Mutating a nanobody against an ATP synthase alpha subunit C-terminal domain

Target sequence: MKLELAQYREMAAFAQFGSDLDASTQKLLNRGSKLTELLKQKQFSPMTVAEQVISVFCGVRGYLDDIELKDIAQFESKIIEKCKSEKPEIIESISASGKLEEDTEKLLVEIINEFKKNLN

Starting nanobody (VHH): QVQLVETGGGLVQPGGSLKLSCAASGSISSFVLMGWYRQAPGKQRELVATMYPGVAMISEDSVKGRFTISRDNAKNTVYLQMNSLKPEDTAVYYCNAIRADRGFESYWGQGTQVTVSS

This is the structural model for those sequences.
Amino acid sequence: MKLELAQYREMAAFAQFGSDLDASTQKLLNRGSKLTELLKQKQFSPMTVAEQVISVFCGVRGYLDDIELKDIAQFESKIIEKCKSEKPEIIESISASGKLEEDTEKLLVEIINEFKKNLN
Amino acid sequence: QVQLVETGGGLVQPGGSLKLSCAASGSISSFVLMGWYRQAPGKQRELVATMYPGVAMISEDSVKGRFTISRDNAKNTVYLQMNSLKPEDTAVYYCNAIRADRGFESYWGQGTQVTVSS
């Protein structure tokens, strides 16, 4: 799997020169801006490594690509809350193993997709 | 396998400074996050600061303006500069790193004790 964050930083440097970018490059810059916003902390909120993994997963895998910058913090918070209430095994698995196992990833994707379906 | 090695902890008087370092061993081309957590006696481990390449975030309001996180990308090393230290900063400080390319594996250091006491 590619690391979108490193690619974003390289492309952001090129964007400083004011050239028009193709659609693939613009998508990478858009995803990088969402990852940057995701890492900001607007309010004090303790965050475990499992919650960090969930948060970063959303950004790296493109689930934030269509979320407005102003809504990123709330989206992150609500996805984590939904994991805790409906599928606590997601957080338990990440905490116990220190990684996102394939079966746990599938559950997380289901949570994200369910949440996004109800956004209106 | 990645190992994280913290250095720089110790005993310091209130108002003093310490600089923590966390170096990743082995060849690692992409961490998506590197950062610092701390755990005071009887408390849960809490996020202090985190960083991805070129962007630093401080998550604790009580340390804003006093702590600065930075990264040397060539060495896969993250630093925590701690200034104006207070007794409430006393904790074990843990380095953590997350890789996107190995199922979002997280790695922890062994921790380094920071004690702020007169």

The target is an ATP synthase alpha subunit C-terminal domain-containing protein from Alphaproteobacteria, and the site is a largely hydrophobic helical surface with adjoining loops. The nanobody's CDR1 lies against target Q52 and V56, CDR2 against target T36 and L39, and the framework against target V49. CDR3 covers target V53, V56, F57 and V60 and runs along the target's G98 to L100 loop. Numbering is sequential along each chain and follows no antibody scheme.

All structures and binding effects here are model predictions, so experiments could show something different. Each mutant is built on the template, meaning the best design so far, and compared with it.

Following E105Y, the complex with the target is predicted to be less stable. In the template, CDR3 residue E105 rests against target K99, whereas the tyrosine mutant cannot be placed on the target with confidence. Losing a negative charge beside that lysine may be the cost, although the modelled contact is only packing.

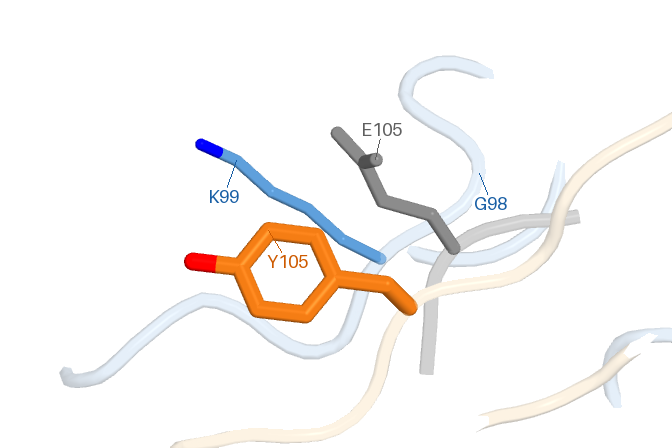
E105Y beside target G98 and K99, with the old side chain gray, the new one orange and target residues blue. The close-ups each come from a single predicted structure, whose polar contacts are dashed; some don't hold up in repeat predictions, and the text doesn't count them.

The model suggests that D101I, also in CDR3, leaves affinity lower than before. Binder D101 has no steady contact with the target, and the mutant has no reliable pose, so the contacts do not explain this result.

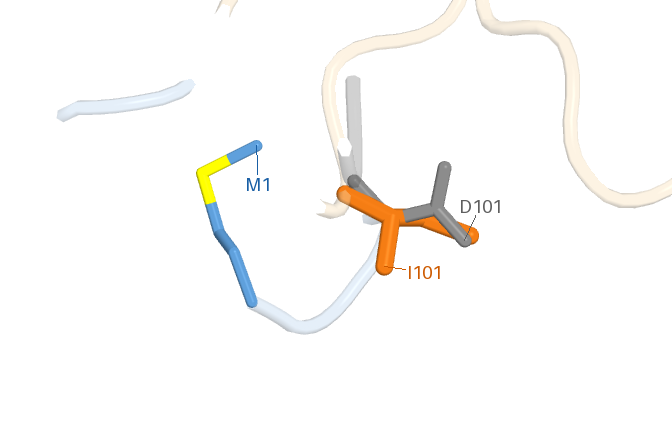
D101I laid onto the template's pose, with target M1.

Variant V32A/F104Y is predicted to be affinity-lowering. Binder V32 in CDR1 touches target V56, and binder F104 in CDR3 sits among target V53, V56, F57, V60 and L100. The mutant's binding mode is uncertain. Trimming the valine could cost packing, and a tyrosine hydroxyl could be awkward in so greasy a patch, but the effects cannot be separated.

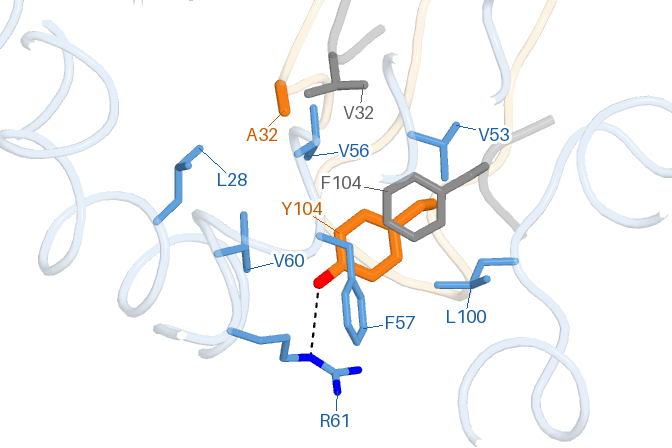
V32A/F104Y with target V53, V56, F57, V60 and L100.

With F104W, the modelled complex is less stable. The phenylalanine's fit in the hydrophobic patch gives way to a pose too uncertain to interpret. Tryptophan is also aromatic and mostly nonpolar, so its larger size is the likelier problem.

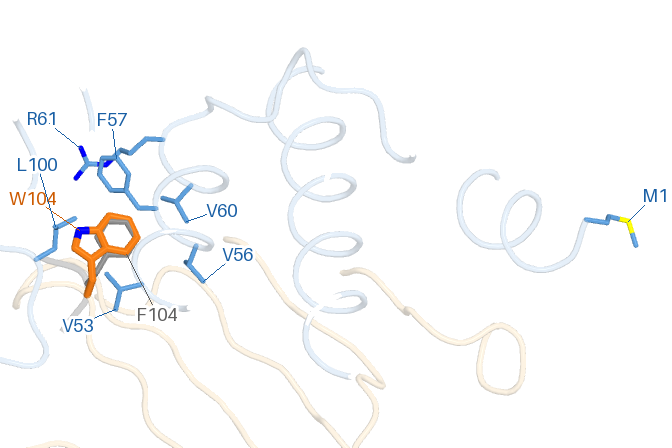
F104W among target V53, V56, F57, V60, R61 and L100.

F104Q leaves predicted affinity lower than the template's. No convincing docking emerges once the ring is gone. Glutamine brings an amide that needs hydrogen-bond partners, and the target's valine, phenylalanine and leucine side chains presumably cannot repay it for the water it would lose.

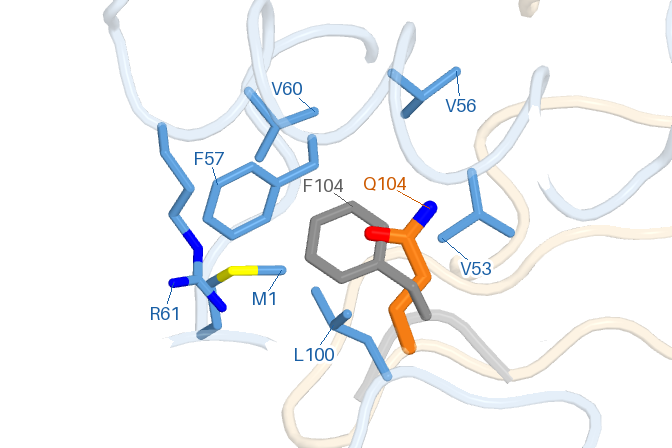
F104Q superimposed on the template's pose, with target V53, V56, F57, V60 and L100.

The model classes S59D/S106K as affinity-lowering. Binder S59 in CDR2 only grazes target F44, while binder S106 in CDR3 hydrogen-bonds to the backbone of target G98 through both its own backbone and its hydroxyl. The mutant has no dependable pose. Lysine is probably too long to stand in for that hydroxyl, though the new aspartate may also contribute.

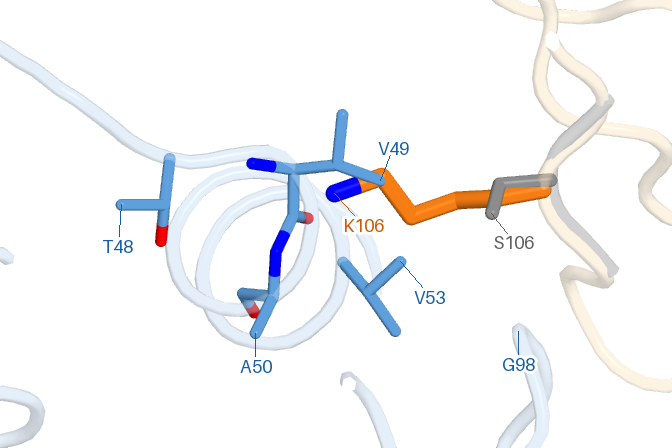
S106K laid onto the template's pose, near target T48, V49, V53 and G98.

Following F31W/G103P, the complex is expected to be less stable. Binder F31 in CDR1 makes no lasting contact, but G103 in CDR3 forms a backbone hydrogen bond with target L100. Proline lacks an amide hydrogen and restricts the backbone, so it could disrupt that pairing. With the mutant's placement unresolved, the tryptophan cannot be ruled out either.

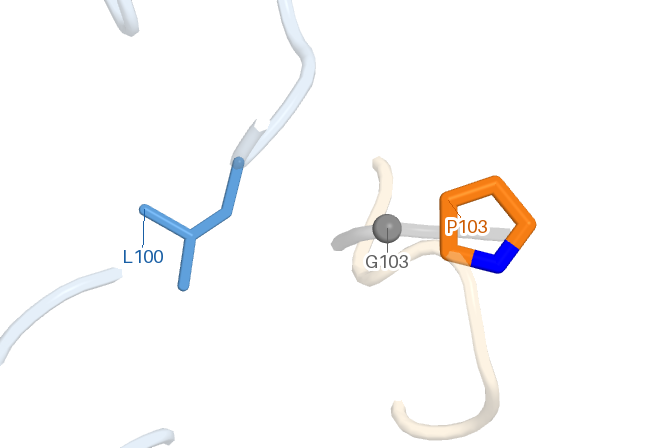
G103P next to target L100.

The model suggests that Y52N/S106E lowers affinity. In the template, CDR2 residue Y52 leans on target L39 and S106 bonds to target G98, and the mutant is too poorly placed to confirm either contact. Asparagine offers less nonpolar surface, and glutamate cannot donate a hydrogen bond as serine's hydroxyl does, so either could be responsible. The starting sequence is still the template.

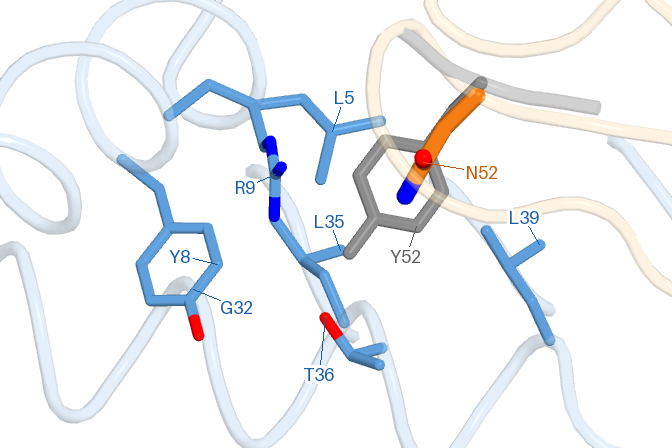
Y52N overlaid on the template's pose, with target L35, T36 and L39.

Variant M57F/G103N is predicted to be affinity-enhancing, and it becomes the template. Binder F57 in CDR2 packs against target L39 as the methionine did, and binder N103 keeps the backbone hydrogen bond to target L100. The pose shifts, and binder V55 loses touch with target T36. A rigid ring may suit the leucine better, or replacing glycine may steady CDR3, but the contacts show no clear cause and neither mutation is tested alone.

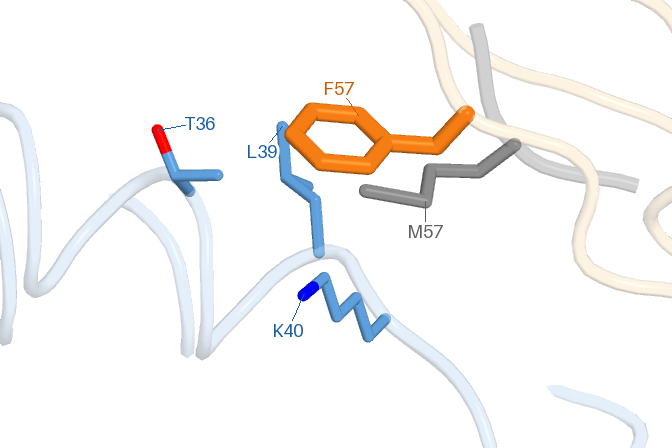
M57F with target T36, L39 and K40.

Following S59H, the modelled complex is about equally stable, and the template stays as it is. In the shifted pose, binder S59 lies against target Q41, whereas histidine merely brushes target F44. Binder L33 also loses its contact with target Q52, and binder Y52 with target L35. That these losses cost so little suggests some slack in this part of the interface.

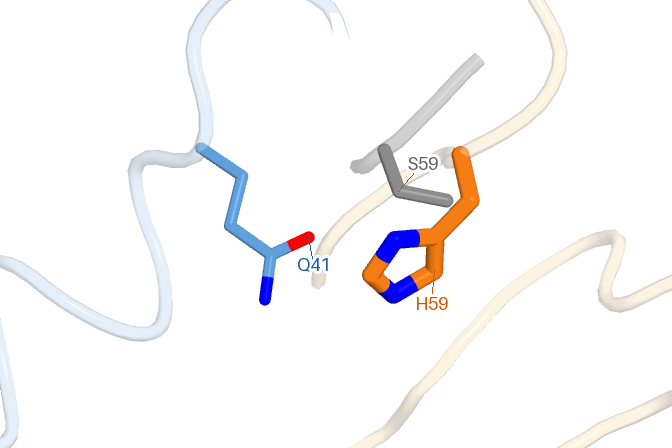
S59H beside target Q41.

The model suggests that S106Y leaves affinity far higher than before, and the mutation is carried forward. Serine engages only target G98. Tyrosine keeps the backbone pairing there, packs against target V49, V53, I94 and G98, and hydrogen-bonds to the backbone of target I94 and S95. Binder framework residue E46 also gains a contact with target P46. The likely explanation is that the ring covers nonpolar surface while carrying its hydroxyl to backbone groups that serine cannot reach.

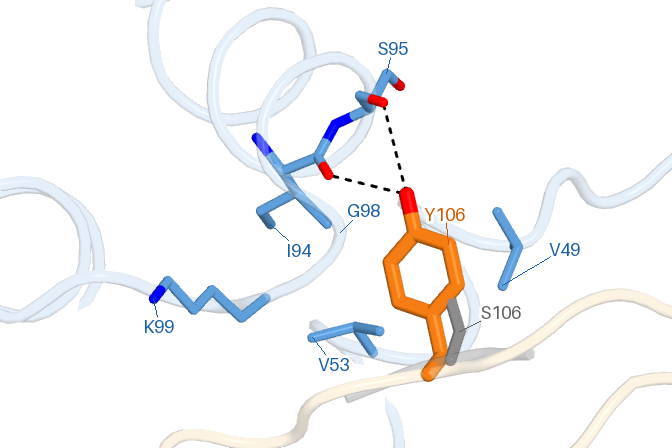
S106Y among target V49, V53, I94, S95 and G98.

Variant F104L is predicted to be roughly affinity-preserving, and the template keeps F104. Leucine holds on to target V53, V56 and F57 but gives up V60, R61 and L100. Meanwhile, binder R102 gains a backbone hydrogen bond to target R61, at the price of bringing like charges close together. In this template, at least, a nonpolar side chain covering the centre of the patch appears sufficient without being aromatic.

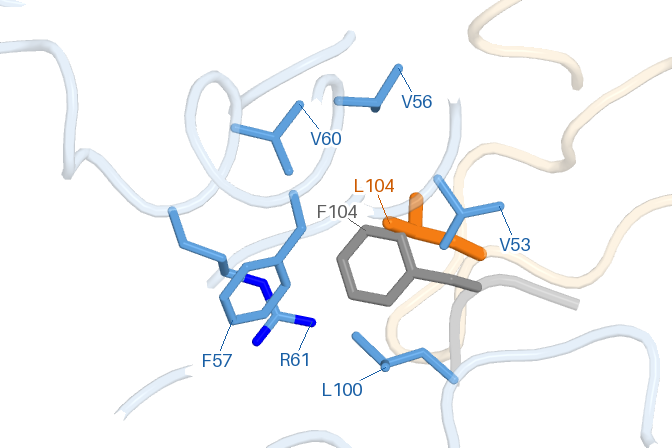
F104L with target V53, V56, F57, V60, R61 and L100.

After Y106M, the computed complex is far less stable. Methionine still touches target V49 and G98 and retains the backbone pairing, but it loses the packing on target V53 and I94 and the hydrogen bonds to I94 and S95. Binder E46 also leaves target P46. Hydrophobicity alone seems a poor substitute for a rigid ring with a polar tip.

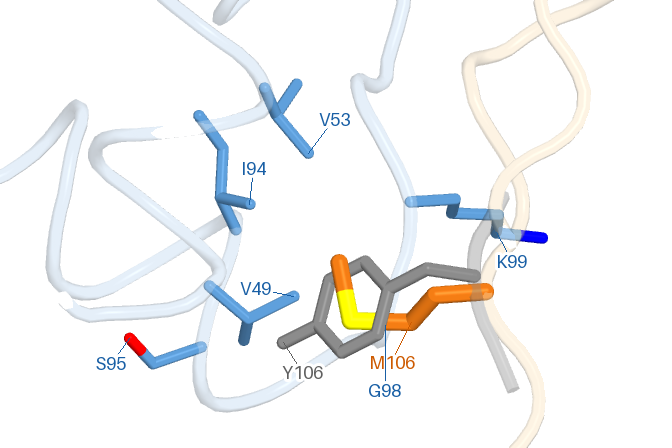
Y106M beside target V49, V53, I94, S95 and G98.

Y106T leaves modelled affinity lower than before. Like methionine, threonine packs only against target V49 and G98, but its hydroxyl adds a hydrogen bond to the G98 backbone. Elsewhere, binder Y37 gains a hydrogen bond to target Q52, while binder E46 loses target P46. Combining some packing with a side-chain hydrogen bond may be why threonine costs less than methionine, though it cannot reach target I94 or S95.

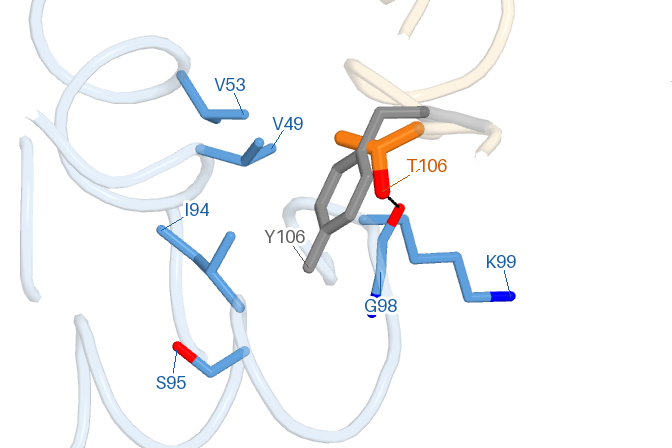
Y106T with target V49, V53, I94, S95 and G98.

The model classes F104Y/Y106S as strongly affinity-lowering. Binder Y104 keeps target V53, V56, F57 and L100 but loses V60 and R61, and binder S106 retains only the backbone pairing with target G98. Again binder Y37 bonds to target Q52 and binder E46 parts from target P46. Given the large effect of S106Y alone, reversing it probably explains much of the drop, leaving the share of F104Y unknown.

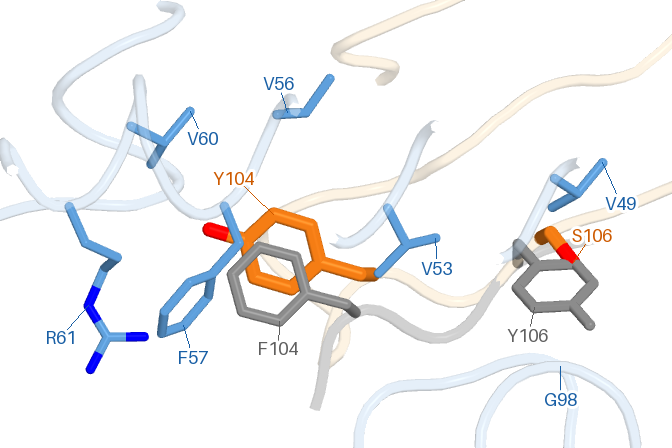
F104Y/Y106S with target V49, V53, V56, F57, V60, R61 and G98.

Following L33D/G54D, the complex is predicted to be far less stable. Binder L33 in CDR1 packs against target Q52 and V56, while G54 in CDR2 has only a glancing contact with target E10. The mutant yields no trustworthy pose. One aspartate would put charge against nonpolar surface and the other would approach a glutamate, so both are plausible causes.

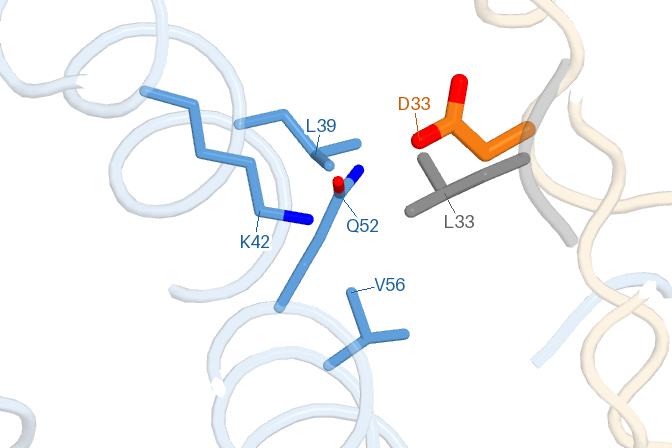
L33D near target L39, K42, Q52 and V56.

The model suggests that V55G/Y106T leaves affinity lower than the template's. Binder V55 touches target M11 in this template, and glycine makes no steady contact in its place. Threonine again keeps target V49 and G98 while losing V53, I94 and S95. Binder I58 picks up target K42 and binder I98 target V49, but binder Y52 loses target L35. Y106T alone gives a similar outcome, so there is no clear evidence of an added cost from V55G.

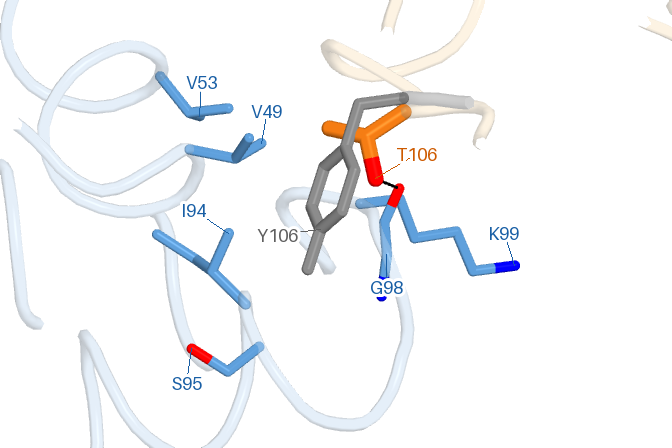
Y106T shown against target V49, V53, I94, S95 and G98.

Variant Y106E is computed to be strongly affinity-lowering. The tyrosine's packing and hydrogen bonds give way to a complex with no well-defined arrangement. Glutamate probably fails on both fronts, placing a charge among target V49, V53 and I94 and offering no side-chain donor to the nearby backbone carbonyls.

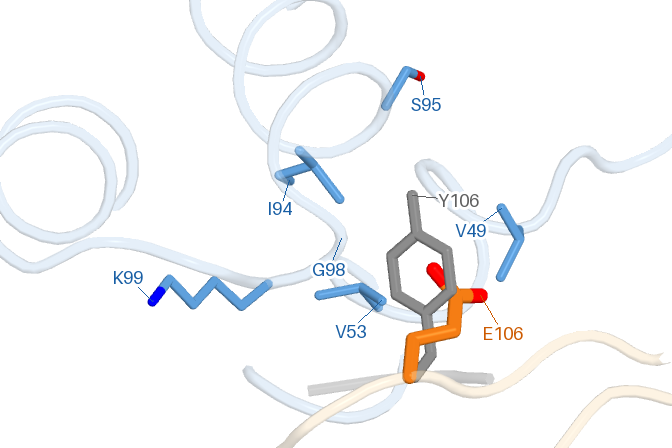
Y106E laid onto the template's pose, with target V49, V53, I94, S95 and G98.

Following A100L, the modelled complex is more stable, and the mutation is kept. Binder A100 in CDR3 has no consistent target contact, whereas leucine reaches target V56 and V60, which binder F104 also touches. Binder L33 gives up its contact with target V56. The longer side chain seems to cover enough additional hydrophobic surface to outweigh that loss.

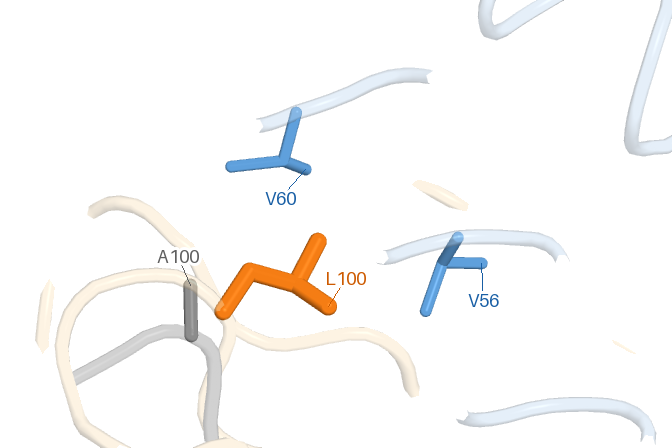
A100L against target V56 and V60.

The best design is therefore M57F/A100L/G103N/S106Y. It is predicted to bind far better than the starting nanobody, and its interface is modelled with confidence.

Final sequence: QVQLVETGGGLVQPGGSLKLSCAASGSISSFVLMGWYRQAPGKQRELVATMYPGVAFISEDSVKGRFTISRDNAKNTVYLQMNSLKPEDTAVYYCNAIRLDRNFEYYWGQGTQVTVSS

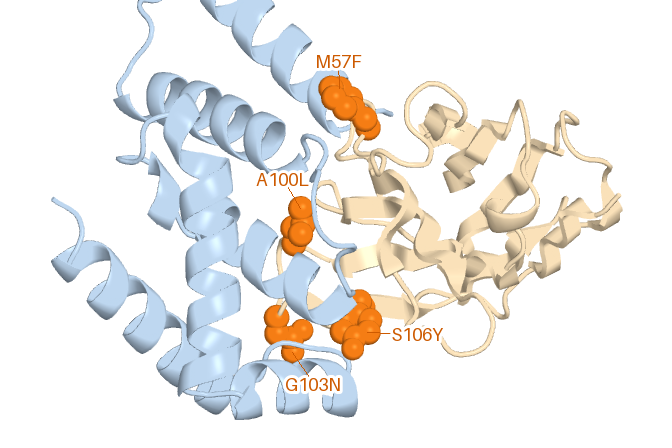
The whole final complex, with the target pale blue, the binder pale orange and the side chains of M57F/A100L/G103N/S106Y as orange spheres.

Taken together, the predictions favor a CDR3 that covers the target's hydrophobic helix face while pairing, through the backbone of binder positions 103 and 106, with target L100 and G98. The clearest preference is for tyrosine at binder 106, with its ring on target V49, V53 and I94 and its hydroxyl at the backbone of target I94 and S95. Binder 104 suits a medium-sized nonpolar side chain, with leucine about as good as phenylalanine, and leucine at binder 100 extends the coverage of target V56 and V60.

Around that core, the favored design keeps binder L33, Y52 and I58 against target L39, and framework Y37 and W108 against target V49. Phenylalanine at binder 57 and asparagine at 103 are supported only as a pair, and the phenylalanine is not among the final design's main contacts.

The predictions argue against tryptophan or glutamine at binder 104, against serine, threonine, methionine or glutamate at 106, and against E105Y and D101I. Proline at binder 103, tyrosine at 104 and aspartate at 33 or 54 also look best avoided, although each appears only alongside another mutation.